Fitting a nanobody to a charged helical surface of YffB

A protein surface rich in lysine, arginine and glutamate poses a double problem. The charged tips of these side chains are well solvated and costly to bury, while their hydrocarbon stems and the nonpolar residues between them offer surface that a partner could cover. The site considered here, a largely helical region of protein YffB from Pseudomonadota, has this mixed character, and the binder is a nanobody. Everything said here about binding, structures and outcomes alike, comes from computational prediction rather than measurement.

The target sequence is: MTELYGIRNCDTCKKARAWLETRGIAYRFHELRENGLDRPVLEEMERALGWESLLNRRSTTWRQLSETDRQDLTREKSLQLMLRFPTLIKRPVLVANDKIFAGFSPEQYQGIL

The starting nanobody is: QVQLQESGGGLVQAGGSLRLSCTTSGRTSDIDVLSWFRQAPGEEREFVGAILWDGDYIDYADSVKGRFTISRDNAKNTFYLQMNSLKTEDTAVYYCAALVGLWSDDGKPKRYWGQGTQVTVSS

Backbone model:
């Protein structure tokens, strides 16, 4: 089953969904803001991608964190931040065919699906 | 409701060019994706290319990359398929389509189709 994690109003997520829909690829969309993310699922993403690459430091949410929250990042602190603030997770995250990819790339999507 | 009408099809020699137009009407503000498909005789309808409503993302099938270009008029009610370096295998009925409700919570996206325009590429 193809799983896509993201934010409904995110431009990159819209591009990914459009790519999937126009090609008739069945997928399930997980809206991170409304539904959150289970820690085991986030841990699997982190295992595949690394917490440093998964954490979106370019997001508005990141800029709005306190200096204390942004300092001394570790794997565990980063996971806790992403569970509390799912908009910190790089998006969308595609999970399909035993592969995990963050962001949208037509070339990568073609290779995975 | 969204209505779509294609135009610009016709007969052209291999290596030639055609420009197809798709005029949209009705609730056009609800359109999330505009796309071109084609269907050759005896084959299933196949994806050609698509453009998001904001214009930042354009996608093409591998078979047409580098030869076909999608664009939009400033009026936003017409989009185009510029077809260059046409081959006989490009012969098909070309359809424009609109995808509505892509991020709706309860509904499934709905696709609306035009009637199609014939493109015939002769050798």
């Amino acid at each position: 089953m193809t799983e896509l994690y993201g934010i409904r109003n995110c431009d990159t997520c819209k591009k990914a969904r459009a790519w999937l829909e126009t090609r008739g690829i069945a997928y399930r969309f997980h809206e991170l803001r409304e539904n959150g993310l289970d820690r085991p699922v986030l841990e699997e993403m982190e295992r595949a991608l690394g917490w440093e690459s998964l954490l979106n430091r370019r997001s508005t949410t990141w800029r709005q964190l306190s200096e204390t929250d942004r300092q001394d990042l570790t794997r565990e602190k980063s996971l806790q931040l992403m569970l509390r603030f799912p908009t910190l997770i790089k998006r969308p995250v595609l999970v399909a065919n035993d592969k995990i990819f963050a962001g949208f790339s037509p070339e990568q999507y073609q290779g995975i699906l | 409701q969204v209505q779509l009408q294609e135009s610009g099809g016709g007969l052209v020699q291999a290596g030639g060019s055609l420009r197809l137009s798709c005029t949209t009407s009705g609730r056009t503000s609800d359109i999330d994706v505009l796309s071109w498909f084609r269907q050759a005789p005896g084959e299933e309808r196949e994806f050609v290319g698509a453009i998001l409503w904001d214009g930042d993302y354009i996608d093409y099938a591998d078979s047409v990359k580098g030869r076909f270009t999608i664009s939009r008029d400033n009026a936003k009610n017409t989009f185009y398929l510029q077809m260059n370096s046409l081959k006989t295998e490009d012969t098909a009925v070309y359809y424009c389509a609109a995808l509505v409700g892509l991020w709706s919570d309860d509904g499934k996206p709905k696709r609306y189709w035009g009637q199609g325009t014939q493109v015939t590429v002769s050798s």

Residues are numbered sequentially along each chain, without an antibody numbering scheme. Each step makes a mutation in the running best and is judged against it.

The first step is p.Tyr57Trp, in the nanobody's CDR2 loop. The starting design has no reliable placement on the target, so the tyrosine has no assignable contacts. The mutation is predicted to stabilize the complex, and the variant becomes the running best. Trp57 packs against target Lys15, Ala18, Trp19 and Phe104. The larger indole probably spans this patch of aromatic and aliphatic groups more fully than a phenol can.

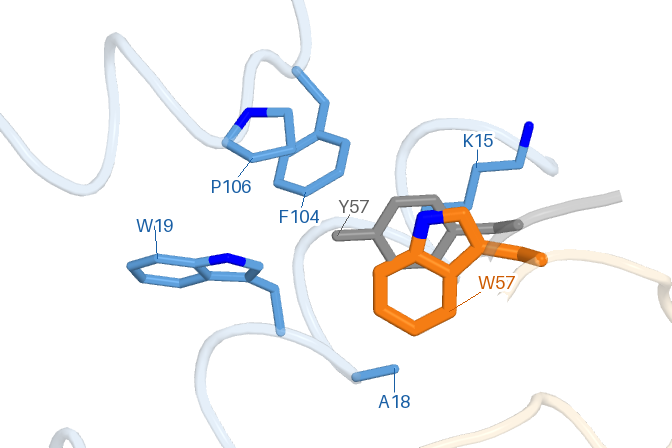
The p.Tyr57Trp site, with the old side chain in gray, the new one in orange, and target Lys15, Ala18, Trp19, Phe104 and Pro106 in blue. Each close-up shows one of several predicted models, with close polar atoms joined by dashes; a bond that most other predictions lack is treated as absent in the text.

In CDR3, p.Ser104Tyr replaces a serine that only grazes target Arg8. The predicted effect is negative, and serine stays. The variant cannot be placed with confidence, so no contact explains the loss, although a bulky ring may be hard to accommodate in this part of the loop.

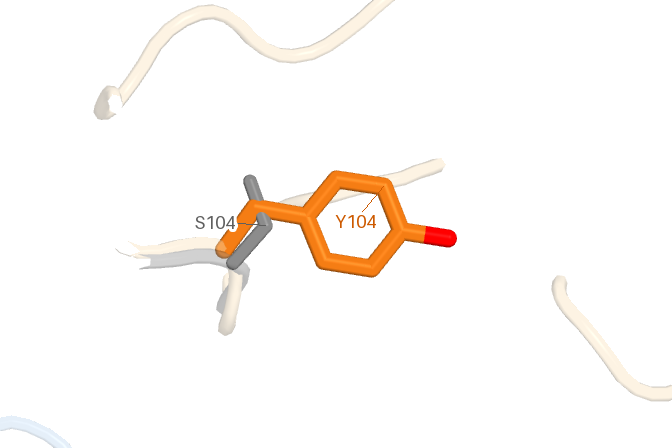
The p.Ser104Tyr site, with no target residue near enough to be drawn.

The mutation p.Leu102Phe alters a CDR3 leucine that lies against target Arg17, Ala18 and Glu21 and hydrogen-bonds through its backbone to Arg17. The modelled interaction gets weaker, and the change is dropped. No dependable binding geometry emerges. Since both residues are hydrophobic, the likely difference is shape: a flat ring may fit poorly where a branched chain sits.

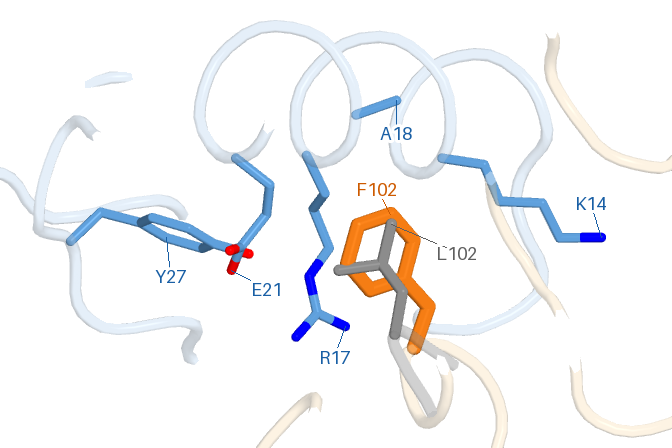
The mutation p.Leu102Phe among target Lys14, Arg17, Ala18, Glu21 and Tyr27.

With p.Leu102Ser, a small hydroxyl-bearing residue replaces the same leucine on target Arg17, Ala18 and Glu21. This is expected to hurt greatly, and leucine is kept. The variant's position on the target is uncertain. Serine has the same backbone groups as leucine, which suggests that the capacity for a backbone hydrogen bond is insufficient without side-chain packing.

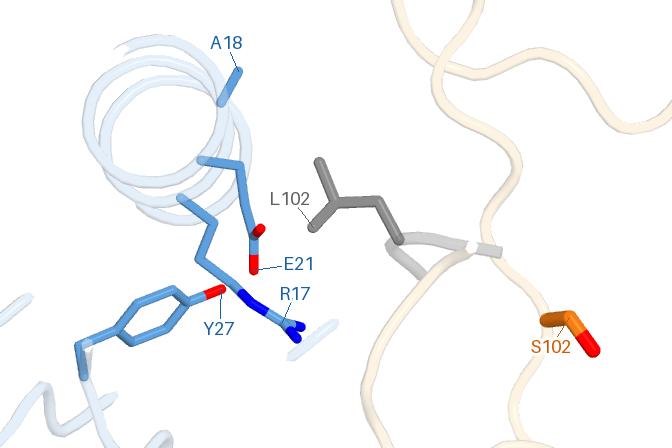
The p.Leu102Ser variant laid onto the earlier design's pose, beside target Arg17, Ala18, Glu21 and Tyr27.

Next, p.Leu102Trp exchanges that leucine, with its contacts along the target helix, for an indole. The mutation is predicted to destabilize the complex severely and is discarded. Again the model settles on no trustworthy arrangement. That tryptophan fares worse than phenylalanine is consistent with a space of limited size.

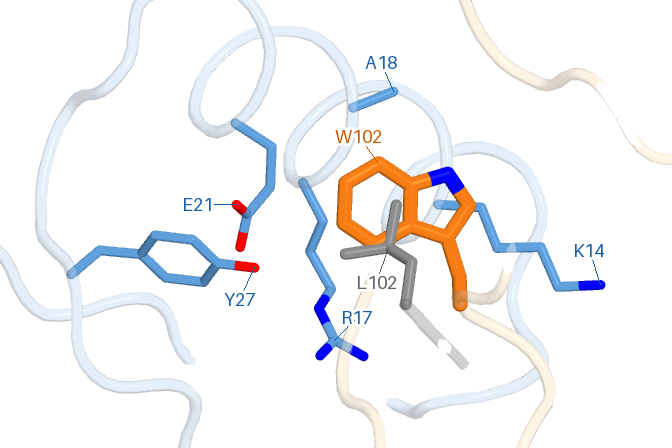
The mutation p.Leu102Trp with target Lys14, Arg17, Ala18, Glu21 and Tyr27.

Back in CDR2, p.Asp59Leu replaces an aspartate that forms a salt bridge with target Arg23. The predicted effect is negative, so aspartate remains. No reliable contacts can be read from the variant. Leucine is branched much like aspartate but is uncharged, making the missing ion pair the likely cause.

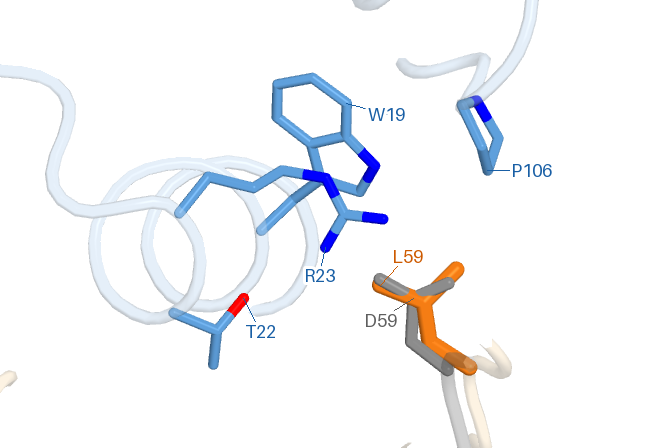
The mutation p.Asp59Leu near target Trp19, Thr22, Arg23 and Pro106.

The step p.Trp103Tyr changes a CDR3 tryptophan that rests on target Lys14. The modelled interaction gets much stronger, and the running best now carries p.Tyr57Trp + p.Trp103Tyr. Tyr103 keeps the packing on Lys14 and adds a hydrogen bond to that residue's backbone, while binder Trp57 loses its contact with target Ala18. The gain plausibly arises because a phenol does two jobs, covering the lysine with its ring and reaching the main chain with its hydroxyl. A main-chain partner is also less mobile than a lysine tip, which may help fix the loop in place.

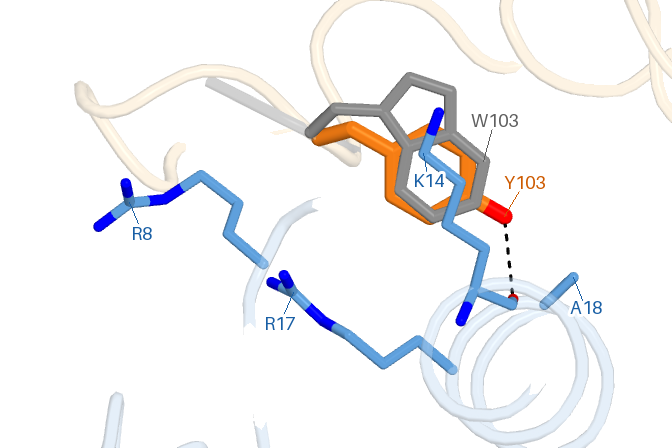
The mutation p.Trp103Tyr beside target Arg8, Lys14, Arg17 and Ala18.

At the neighboring position, p.Ser104Thr adds a methyl group to the serine that brushes target Arg8. Predicted stability is essentially unchanged, and the running best keeps serine. Threonine makes the same marginal contact, so its methyl seems to find neither an obstacle nor a useful partner.

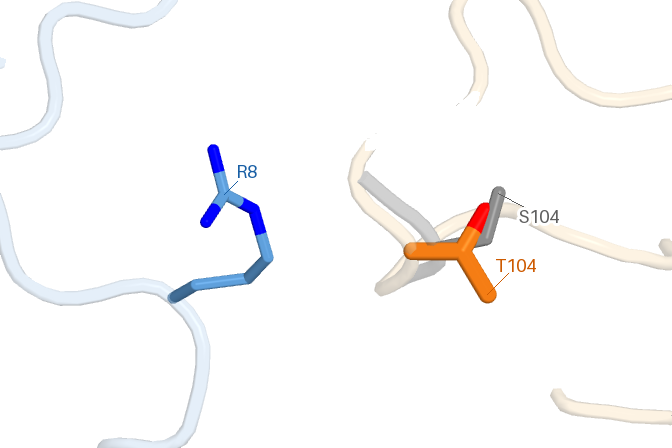
The mutation p.Ser104Thr next to target Arg8.

The mutation p.Leu52Ile moves the branch point of a CDR2 side chain that lies just within reach of target Lys15 and Ala18. The predicted effect is neutral, and leucine is retained. Isoleucine packs more fully against both residues, yet this brings no evident advantage. The two nonpolar isomers appear to serve about equally well.

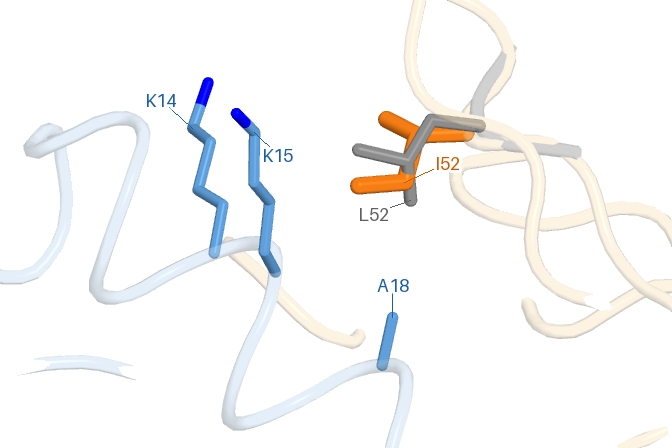
The mutation p.Leu52Ile facing target Lys14, Lys15 and Ala18.

Further along CDR3, p.Arg111Pro replaces an arginine that hydrogen-bonds to the backbone of target Glu21. The mutation is expected to help, and it joins the running best. Pro111 has no persistent contact with the target, but Phe37 of the nanobody framework now packs against target Thr22. Proline restricts backbone rotation and may favor a loop conformation that lets the framework settle closer. Removing a positive charge near a target surface with many basic residues could also contribute; the contacts do not distinguish these explanations.

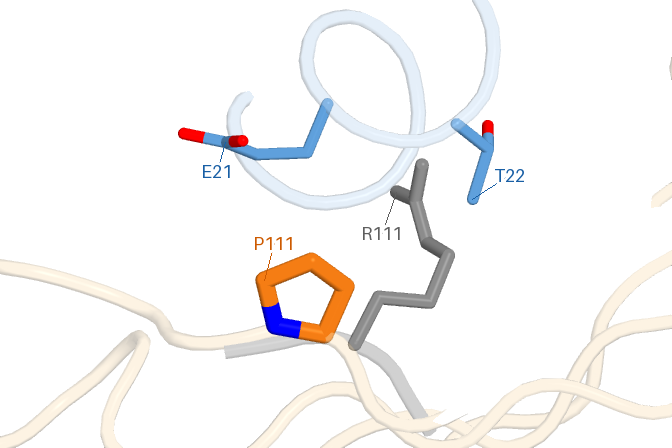
The mutation p.Arg111Pro with target Glu21 and Thr22.

With p.Trp57Asp, a short carboxylate takes the place of the indole that covers target Lys15, Trp19 and Phe104. The modelled interaction gets far weaker, and tryptophan stays. The variant has no well-defined position on the target. Although aspartate could in principle pair with the lysine, this patch seems to call for broad nonpolar coverage, in keeping with the earlier preference for tryptophan over tyrosine.

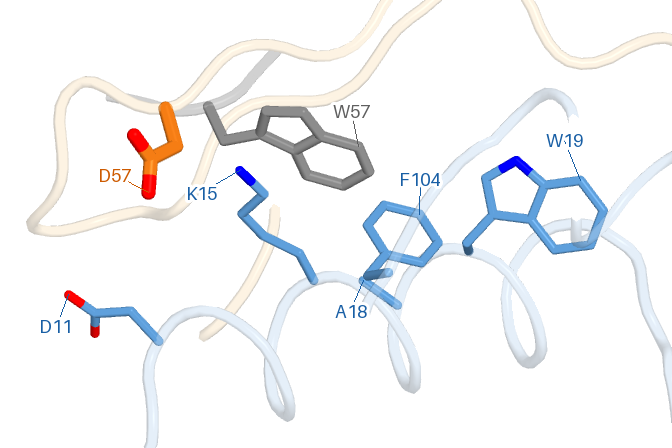
The mutation p.Trp57Asp among target Asp11, Lys15, Ala18, Trp19 and Phe104.

The step p.Leu102Glu puts an acid where leucine contacts target Arg17, Ala18 and Glu21. Its predicted effect is strongly negative, and it is not carried forward. No convincing arrangement of the complex results. Any attraction to Arg17 is probably outweighed by the cost of stripping water from a carboxylate and bringing it near Glu21.

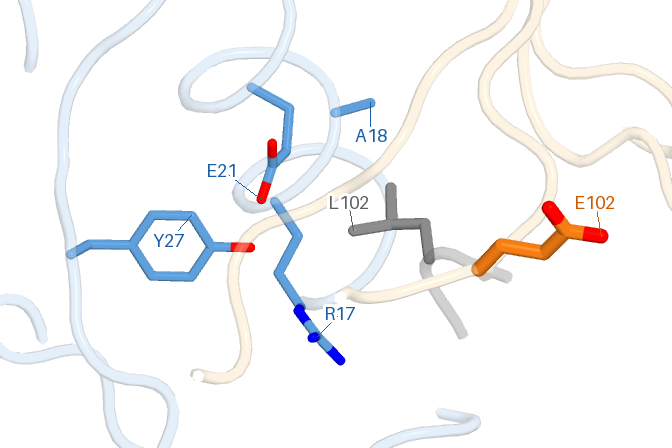
The p.Leu102Glu variant superimposed on the earlier design's pose, with target Arg17, Ala18, Glu21 and Tyr27.

In p.Leu52Asn, an amide of similar size replaces the leucine that lightly touches target Lys15 and Ala18. This is predicted to destabilize the complex greatly, so the running best stands. Asn52 holds no steady target contact. Binder Trp57 gains target Ala18 but loses target Phe104, and binder Pro109 comes against target Glu21. These shifts suggest that a nonpolar residue at position 52 helps seat the surrounding interface, even when its own contact is slight.

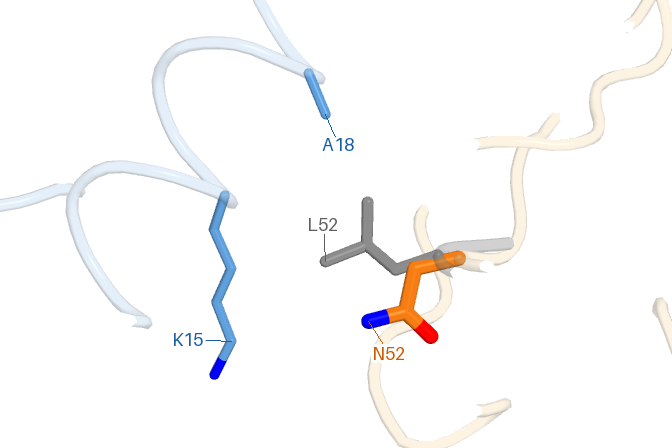
The mutation p.Leu52Asn beside target Lys15 and Ala18.

The mutation p.Asp59Ile substitutes a branched hydrocarbon for the aspartate paired with target Arg23. It is expected to hurt badly and is set aside. Ile59 packs against target Trp19 and Pro106, but the salt bridge is gone, as is the contact of binder Phe37 with target Thr22. As with leucine here, nonpolar surface appears to be a poor exchange for the ion pair.

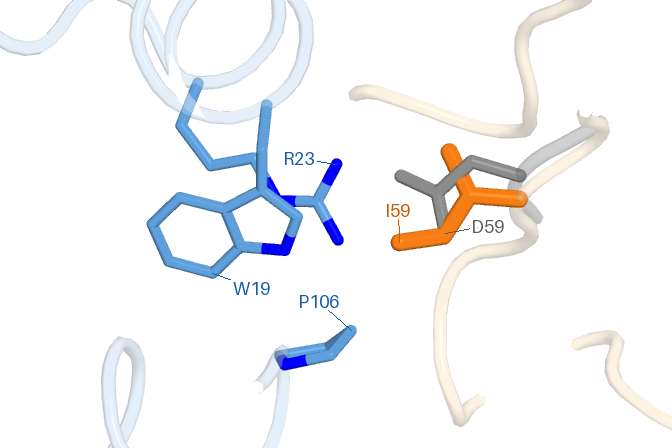
The mutation p.Asp59Ile near target Trp19, Arg23 and Pro106.

Next, p.Leu102Gln places a neutral amide at the leucine's site on target Arg17, Ala18 and Glu21. The modelled interaction becomes much weaker, and leucine again remains. The variant cannot be reliably positioned. Because glutamine is uncharged, charge alone is unlikely to explain the glutamate result. Taken together, the substitutions here point to a need for both nonpolar character and a leucine-like shape.

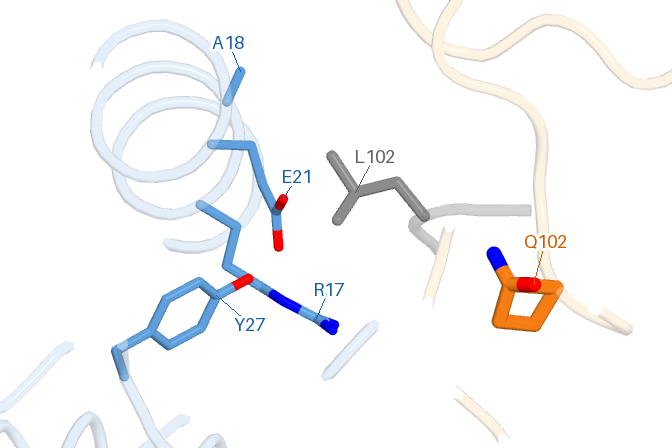
The p.Leu102Gln variant laid onto the earlier design's pose, near target Arg17, Ala18, Glu21 and Tyr27.

With p.Leu52Lys, a long cationic side chain replaces the leucine that skims target Lys15 and Ala18. A large destabilization is predicted, and the mutation is dropped. No secure placement is found. Repulsion from Lys15 may contribute, but the asparagine result suggests that polarity at this position is itself a liability.

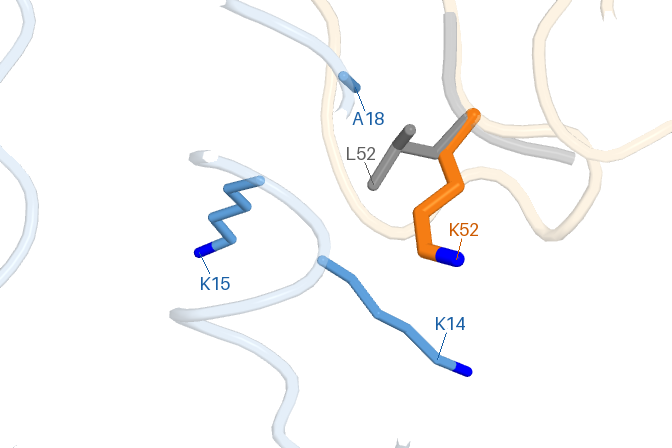
The p.Leu52Lys variant overlaid on the earlier design's pose, with target Lys14, Lys15 and Ala18.

The step p.Tyr103His changes the ring that packs against target Lys14 and hydrogen-bonds to its backbone. The predicted effect is strongly negative, and tyrosine is kept. His103 makes neither interaction and only grazes target Arg8. Binder Leu102 loses its contact with target Glu21, while binder Val33 and Pro109 gain contacts with target Ala18 and Glu21, respectively. Imidazole is probably too short to reproduce the phenol's hydrogen bond, and the new contacts do not appear to compensate.

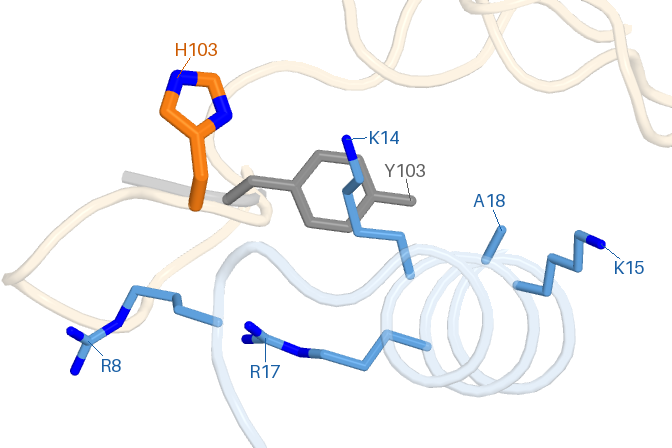
The mutation p.Tyr103His among target Arg8, Lys14, Lys15, Arg17 and Ala18.

The mutation p.Asp105Glu lengthens a CDR3 acid that forms a salt bridge with target Arg8 and lies close to the like charge of target Glu34. It is expected neither to help nor to hurt, and aspartate stays. Glu105 packs against Arg8 without the salt bridge and remains near Glu34. Packing may replace what is lost, or the ion pair may be worth little with another acid so close.

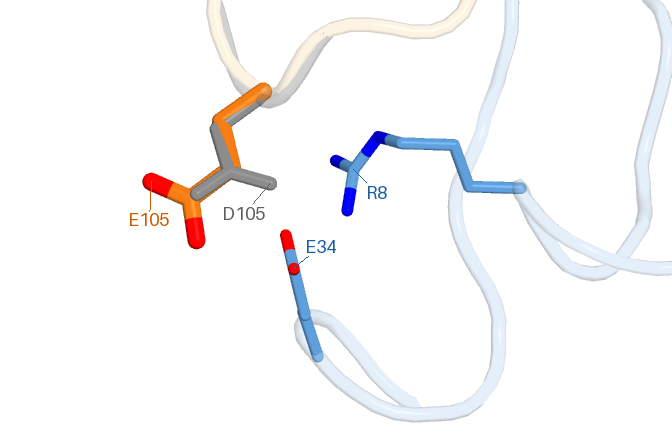
The mutation p.Asp105Glu with target Arg8 and Glu34.

The overall best design is p.Tyr57Trp + p.Trp103Tyr + p.Arg111Pro. Its modelled interaction is far stronger than that of the starting nanobody, and its interface is predicted with confidence.

Its sequence is: QVQLQESGGGLVQAGGSLRLSCTTSGRTSDIDVLSWFRQAPGEEREFVGAILWDGDWIDYADSVKGRFTISRDNAKNTFYLQMNSLKTEDTAVYYCAALVGLYSDDGKPKPYWGQGTQVTVSS

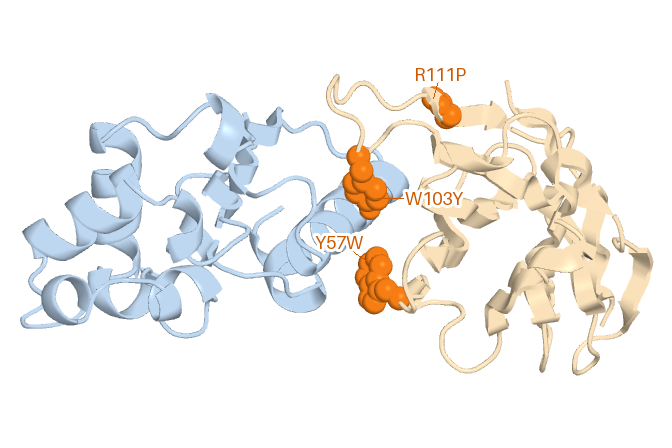
The whole final complex, with the target in pale blue, the nanobody in pale orange, and the side chains that differ from the start as orange spheres.

For this target, the predictions favor closely fitted nonpolar side chains supported by a few well-placed polar bonds. They favor tryptophan at binder position 57, covering target Lys15, Trp19 and Phe104, and leucine at 102, lying against target Arg17, Ala18 and Glu21 with its backbone bonded to Arg17. Binder position 103 is best served by tyrosine, which both packs against target Lys14 and bonds to its backbone, and position 59 by aspartate, paired with target Arg23. Around these, framework Phe37 meets target Thr22, framework Phe47 meets target Thr22 and Arg23, and binder Leu99 meets target Glu21, although no mutation tests their importance.

The predictions also favor an aliphatic residue, leucine or isoleucine, at binder position 52 and proline at 111, probably for supporting roles. Serine or threonine is tolerated at binder position 104, where the final serine's backbone hydrogen-bonds to target Arg8, and either acid at 105. The changes predicted to hurt are polar or charged residues at 52, aspartate at 57, hydrocarbon in place of the acid at 59, aromatic or polar residues at 102, histidine at 103 and a bulky ring at 104.